Mutations in a minibinder against a Lysobacter aldehyde-activating protein

The target is an aldehyde-activating protein from Lysobacter.

Target sequence: MTALQHLGGCHCGALRWTFTSEHALDAFTPRACDCDFCTRHRAAWVSDARGALQLHGAGNARHYRQGSAQADFLFCAACGVLVAVTCQGLDGRLRSAINRNSFDQRHLLGAEAIASPQQLAADAKLARWSQLWTPTALG

Starting binder sequence: NPEEEKATEETAEEVVQYFKEALRDFLKGKSSAEEFRAAFRGAKKFYEKYKKNPKAREMFAKVLREYMEAAKKHGVDVGMTEEELEELLEAQ

Predicted structure:
């Protein structure tokens, strides 16, 4: 198993991440959620359930929760870039998806595809997030 | 009301499916004992949340018993005995 490291974060550098995955960037299809919040940010989400995400400078994040409040959106408190979203998965472990716009090499990511998860019950969304999102460590 | 009960059962099925896949990953050697223990704790939590719906209760009870069987076979401590699990599953 060969692990690759992908780097990214906000514009000013205060909130960054290291994403470990066996996949090259062009193998990811960012999921462009069509809900009102995500479309306002032009956000699309990248994750690997068998990968890992390490946050750096997590104390510099501003947090926003909406809807069922299960998802916690992370913005850089200084420059405002939406970097990632986190949740506590069904097994209690922290998981995340990365905003594709926060990848340093975002131009190498695969084409986006529309996703419409907004009608799922809260626990059904957690089940899908627990299956798709990246195991995550704060730092 | 029957529509709410059906929606609850459908949601419970999706949650149970996650725990079934997590168990399958452990049995195939794709996850650690620590990941297995976390999944067992999660399955117990959602059993407690859904146990008032008879179909959901049955689905979670079945997967929890499968976890216990796997824990015994592989020598993994999940923080309770099989007897304690059966007492949990019989409680109201």
């Amino acid at each position: 198993m060969t692990a690759l490291q992908h780097l990214g974060g906000c514009h000013c550098g205060a909130l960054r991440w290291t994403f470990t995955s066996e996949h090259a960037l062009d193998a990811f299809t960012p999921r462009a959620c069509d809900c009102d919040f995500c479309t306002r940010h032009r956000a699309a989400w990248v994750s690997d359930a068998r990968g890992a995400l390490q946050l750096h400078g997590a104390g510099n994040a501003r947090h926003y929760r909406q809807g069922s409040a299960q998802a916690d959106f992370l913005f850089c408190a200084a420059c405002g870039v939406l970097v990632a979203v986190t949740c506590q998965g069904l097994d209690g472990r922290l998981r995340s998806a990365i905003n594709r716009n926060s990848f340093d090499q975002r131009h190498l990511l695969g084409a986006e595809a529309i996703a419409s998860p907004q009608q799922l019950a809260a626990d059904a969304k957690l089940a899908r997030w627990s299956q798709l999102w990246t195991p995550t460590a704060l730092g | 009301n029957p529509e709410e009960e059906k929606a609850t059962e459908e949601t419970a099925e999706e949650v149970v499916q996650y725990f079934k896949e997590a168990l399958r990953d452990f049995l195939k050697g794709k996850s650690s004992a620590e990941e297995f223990r976390a999944a067992f704790r999660g399955a117990k939590k959602f059993y407690e949340k859904y146990k008032k719906n008879p179909k959901a209760r049955e689905m979670f009870a079945k997967v929890l018993r499968e976890y216990m069987e796997a824990a015994k076979k592989h020598g993994v401590d999940v923080g309770m005995t099989e007897e304690e699990l059966e007492e949990l599953l019989e409680a109201q």

All structures here are predicted, and binding outcomes are computed from their interfaces rather than measured.

1. The binder mutation E35->D is predicted to improve binding greatly. Both acids form a salt bridge from helix 2 to target R93, but with aspartate, binder A38 also packs against target D91. The shorter side chain may let the helix sit closer. This design becomes the parent sequence.

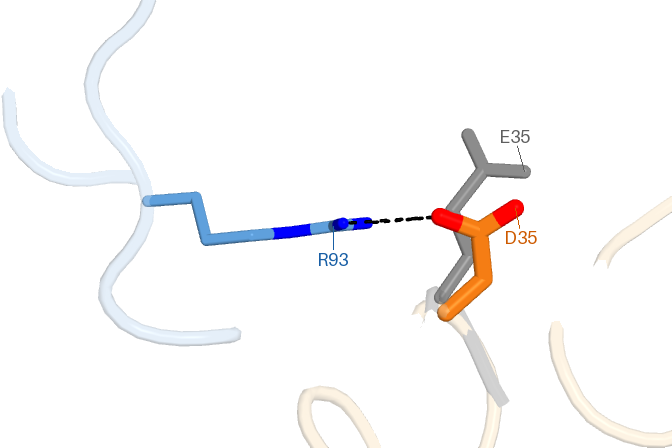
E35->D beside target R93, with the old side chain gray, the new one orange and target residues blue. Each close-up shows one of several predicted models, with close polar atoms joined by dashes; the discussion ignores those that don't recur across predictions.

2. Consider Y18->N, on helix 1. Predicted affinity falls far below that of the parent sequence. The tyrosine lies against target L90, S130 and Q131, a surface that a small amide probably cannot cover. The variant has no reliable binding pose, and Y18 stays.

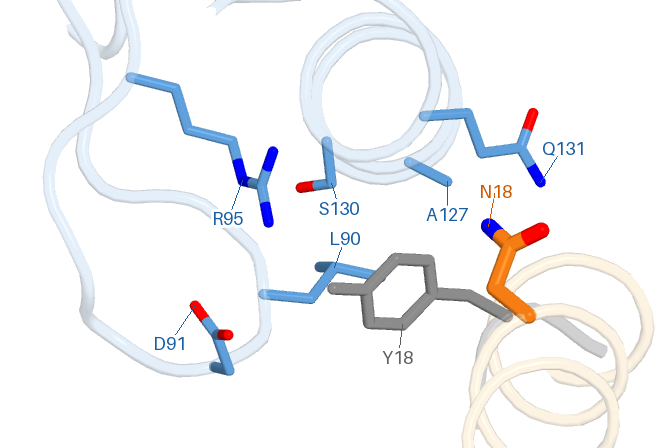
Y18->N laid onto the parent's pose, near target L90, S130 and Q131.

3. Relative to the parent sequence, Y18->S makes the modelled interaction much weaker, and the binder's placement becomes uncertain. Serine keeps a hydroxyl but loses the ring, suggesting that packing against target L90, S130 and Q131 depends on tyrosine's bulk and reach.

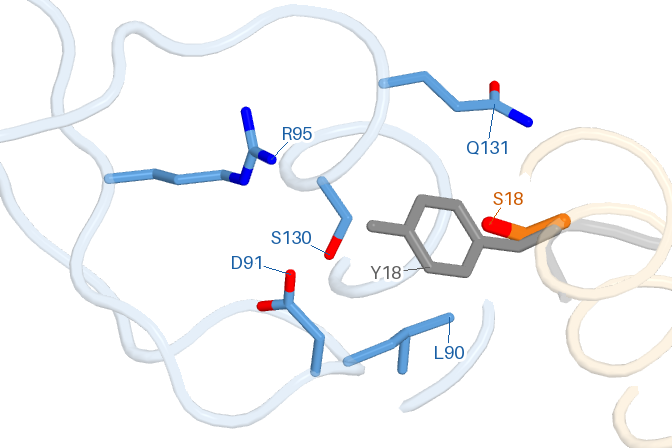
Y18->S overlaid on the parent's pose, with target L90, S130 and Q131.

4. Predicted affinity for A39->R is severely compromised. The alanine, on helix 2, only grazes target D91. Arginine could in principle pair with that acid, but no dependable complex emerges, perhaps because the long side chain lacks room.

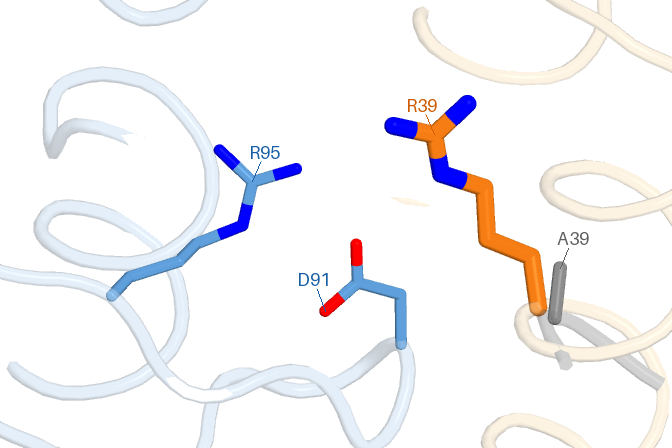
A39->R near target D91 and R95.

5. The T11->I + E14->F + V15->L + K49->N variant is expected to bind far less tightly than the parent sequence. In the parent, binder T11, V15 and K49 all meet target D123, while E14 skims target A124 and A127. Asparagine cannot keep the K49 salt bridge, but with no trustworthy pose the mutations cannot be judged separately.

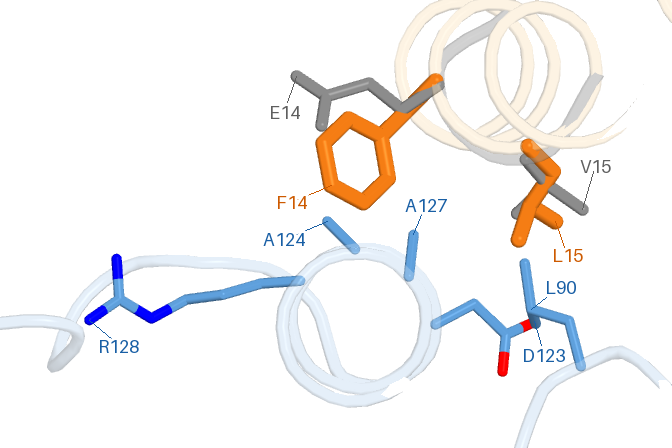
V15->L + E14->F laid onto the parent's pose, near target L90, D123, A124 and A127.

6. Y18->L is predicted to impair binding severely, leaving no well-defined complex. Leucine is hydrophobic, so nonpolar character alone appears insufficient. Target L90, S130 and Q131 may need the long, flat, polar-tipped tyrosine.

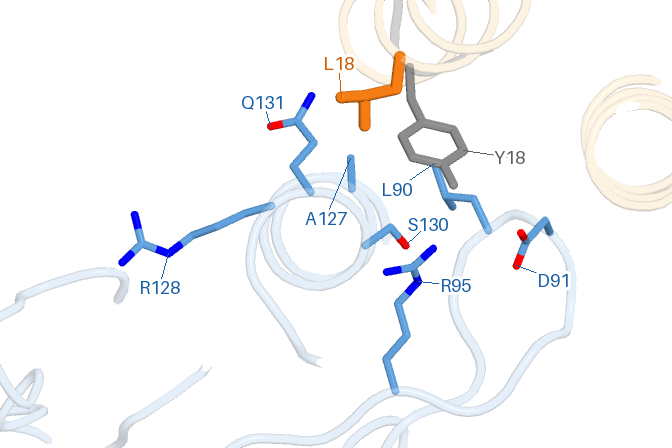
Y18->L superposed on the parent's pose, beside target L90, S130 and Q131.

7. With F46->M, on helix 2, computed affinity is lower than in the parent sequence. Methionine still touches target L90, but binder A38 loses its packing against target R93. A rigid aromatic ring may seat this helix better than a flexible chain does.

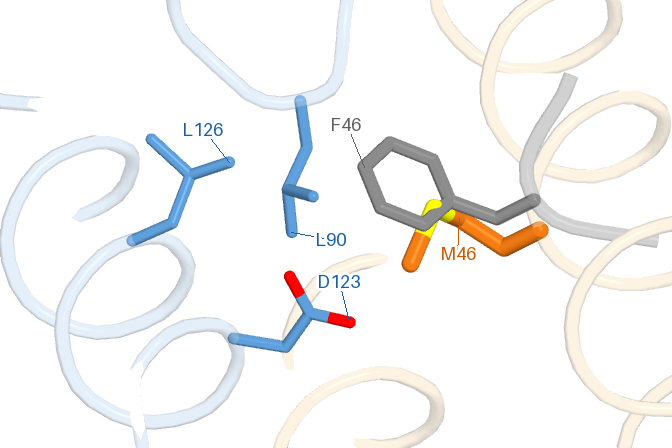
F46->M among target L90, D123 and L126.

8. D35->H makes the predicted interaction much weaker than that of the parent sequence. Histidine lacks the negative charge that pairs with target R93, and the binder is no longer placed reliably. Loss of that salt bridge is the likely cause.

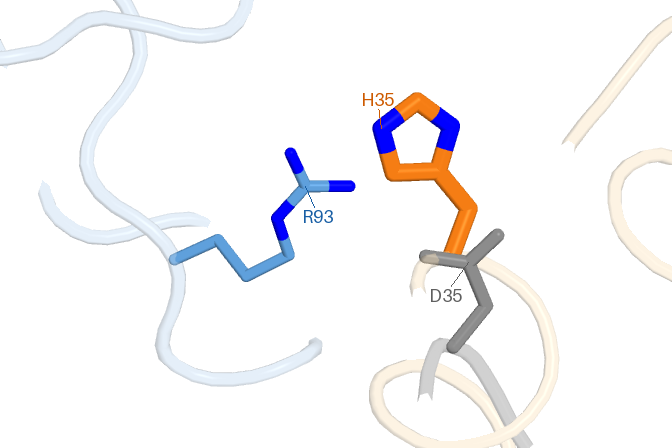
D35->H next to target R93.

9. For K49->G, modelled affinity is heavily compromised. Glycine removes the salt bridge from helix 2 to target D123 and may also loosen the helix. The variant's pose is too uncertain to distinguish these effects.

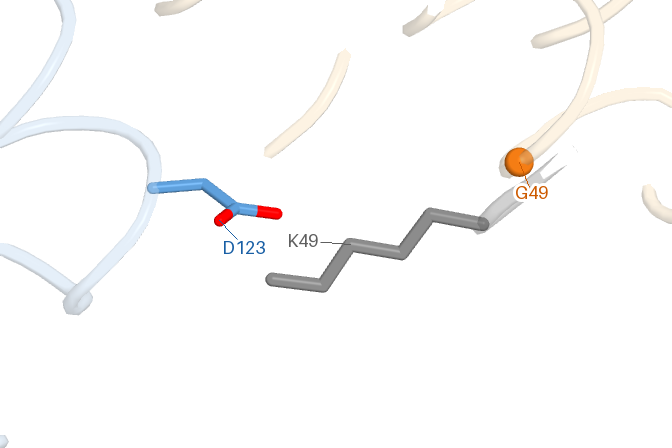
K49->G opposite target D123.

10. The T11->S + F19->L + E21->W + A38->I design is predicted to bind far less tightly than the parent sequence. It shrinks binder T11 and F19, which rest on target D123 and L90 respectively. It also enlarges E21, near target Q131, and A38, against target D91 and R93. No credible complex shows which change matters.

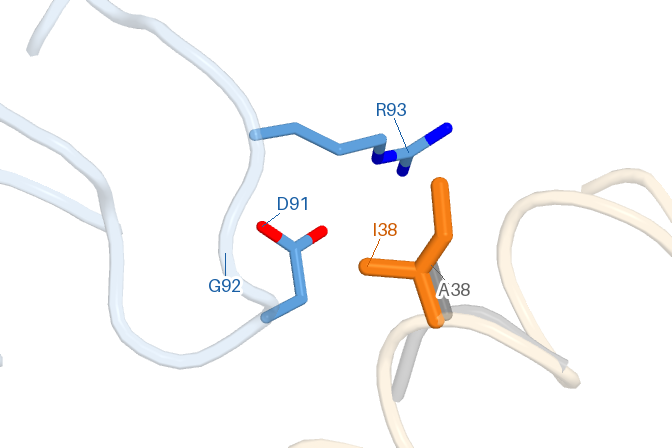
A38->I laid onto the parent's pose, by target D91, G92 and R93.

11. T11->I + V15->L + E34->D + D35->S is expected to impair binding greatly, and its pose is unresolved. Serine cannot retain the salt bridge to target R93, which binder E34 only brushes. That loss plausibly contributes, although the helix 1 mutations facing target L90 and D123 may also matter.

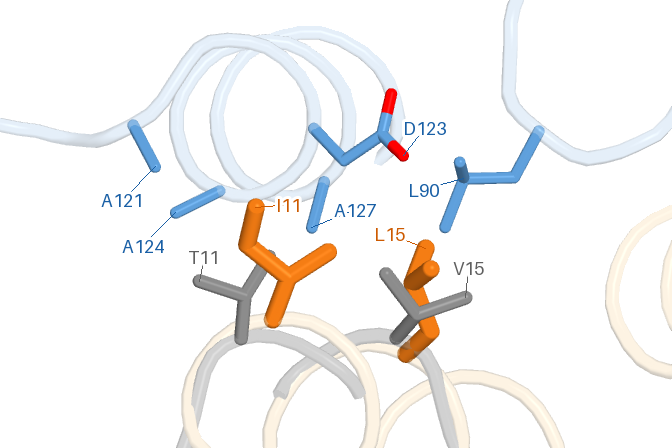
V15->L + T11->I overlaid on the parent's pose, near target L90, D123 and A124.

12. Consider V15->M + F19->I + E21->R + F46->W. Computed affinity drops far below that of the parent sequence, with no convincing pose. Binder V15, F19 and F46 all contact target L90, and E21 lies at the edge of target Q131. Reshaping so much of the cluster around L90 may spoil its fit, but no mutation can be singled out.

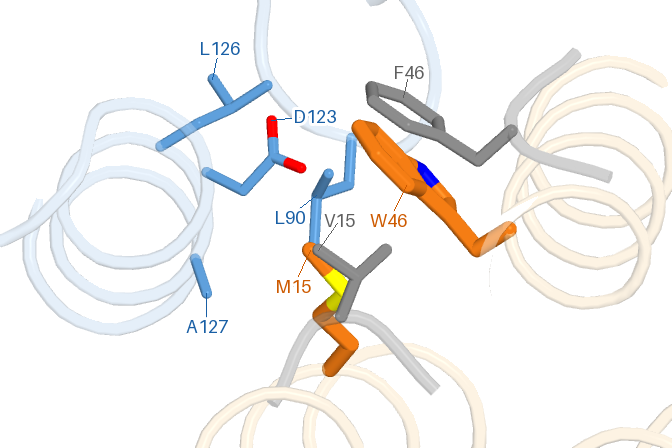
F46->W + V15->M around target L90, D123, L126 and A127.

13. On its own, F46->W makes the predicted interaction much stronger. Tryptophan keeps the packing against target L90, extends it to target D123 and L126, and hydrogen-bonds to the L90 backbone. Its larger ring and NH donor probably explain the gain, so the loss in design 12 seems to involve the accompanying mutations. The design with D35 and W46 becomes the parent sequence.

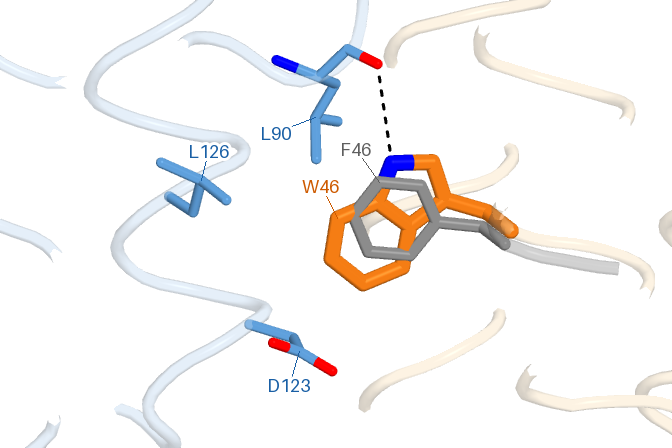
F46->W with target L90, D123 and L126.

14. Predicted affinity for A38->Y is essentially unaltered. Alanine and tyrosine both lie against target D91 and R93, so this helix 2 site appears to accept a ring without gaining new partners. The parent sequence keeps A38.

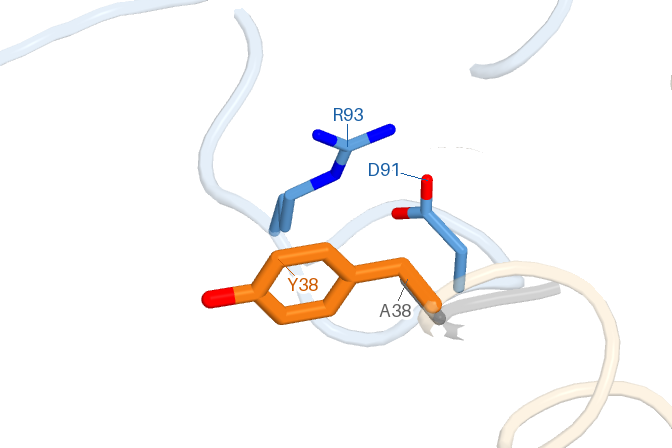
A38->Y beside target D91 and R93.

15. The Y18->N + A38->E + W46->F + Y50->H variant is modelled as binding far less tightly than the parent sequence, and cannot be placed with confidence. It repeats the unfavorable Y18->N and gives up the tryptophan's hydrogen bond. It also puts an acid near target D91 and replaces binder Y50, which hydrogen-bonds to target D123. Their separate costs are unknown.

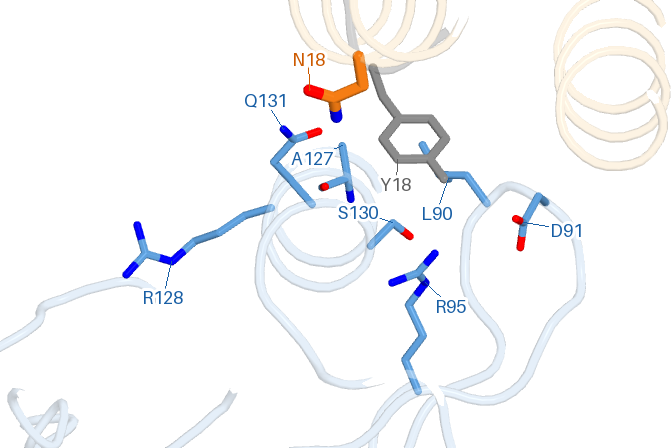
Y18->N from this combination laid onto the parent's pose, near target L90, S130 and Q131.

16. T11->N is predicted to impair binding. Threonine, on helix 1, packs against target D123 and A124, whereas asparagine makes only glancing contact with target A121 and D123. Threonine's branched shape and methyl group probably fit this surface better.

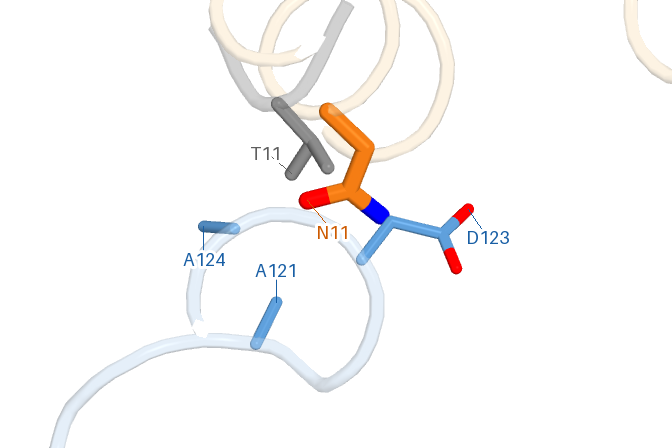
T11->N near target A121, D123 and A124.

17. Consider E14->Y + E21->N + K30->E + A38->Y. Predicted affinity rises above that of the parent sequence. On helix 1, Y14 keeps the contact with target A124 and reaches target L120, while N21 retains the hydrogen bond to target Q131 and adds packing. In a binder loop, E30 packs and forms a salt bridge with target R50, which the like-charged lysine scarcely met. Y38 still contacts target D91 and R93. Since A38->Y alone changes little, the gain probably involves the other mutations, though none is isolated. All four enter the parent sequence.

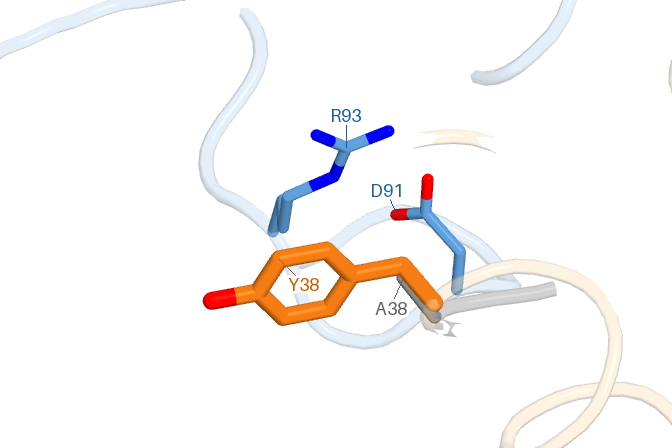
A38->Y from this combination, with target D91 and R93.

18. Relative to the parent sequence, V15->Y makes the computed interaction much weaker and leaves no reliable pose. Valine, on helix 1, sits against target L90, as do binder Y18, F19 and W46. Another large ring probably overcrowds this cluster, and V15 is retained.

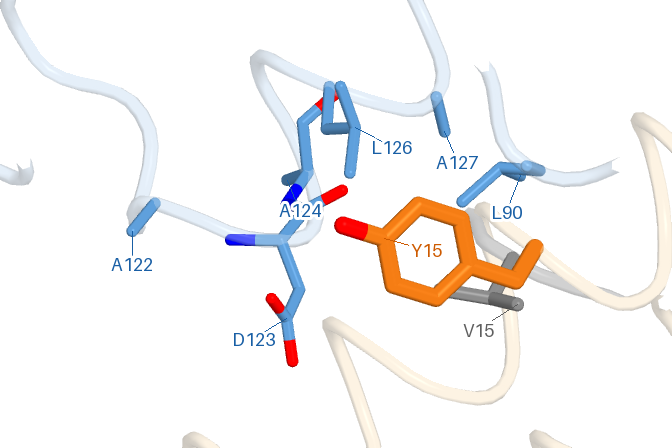
V15->Y superposed on the parent's pose, near target L90, D123, L126 and A127.

Design 17 ranks best overall, with far stronger predicted binding than the start. It carries E14->Y + E21->N + K30->E + E35->D + A38->Y + F46->W.

Final binder sequence: NPEEEKATEETAEYVVQYFKNALRDFLKGESSAEDFRYAFRGAKKWYEKYKKNPKAREMFAKVLREYMEAAKKHGVDVGMTEEELEELLEAQ

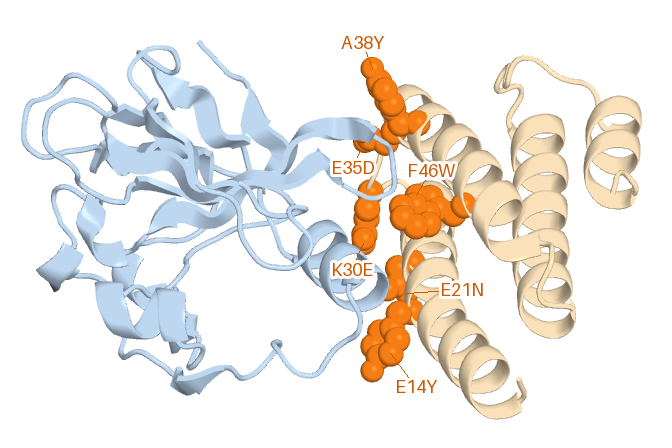
The final complex, with the target pale blue, the binder pale orange and side chains that differ from the start as orange spheres.

The predictions favor a binder that surrounds target L90 with a close-fitting hydrophobic cluster: compact V15, aromatic Y18 and F19, and W46, which also hydrogen-bonds to the target backbone. Around it they favor complementary charges, with the short acid D35 facing target R93 and K49 facing target D123, where binder T11 packs and Y50 adds a hydrogen bond. Binder Y14, N21 and E30 extend the interface at target L120, Q131 and R50 respectively, but are supported only as a group. Position 38 accepts alanine or tyrosine. The predictions disfavor smaller, nonaromatic residues at binder position 18, loss of charge at 35 or 49, tyrosine at 15, arginine at 39, methionine at 46 and asparagine at 11.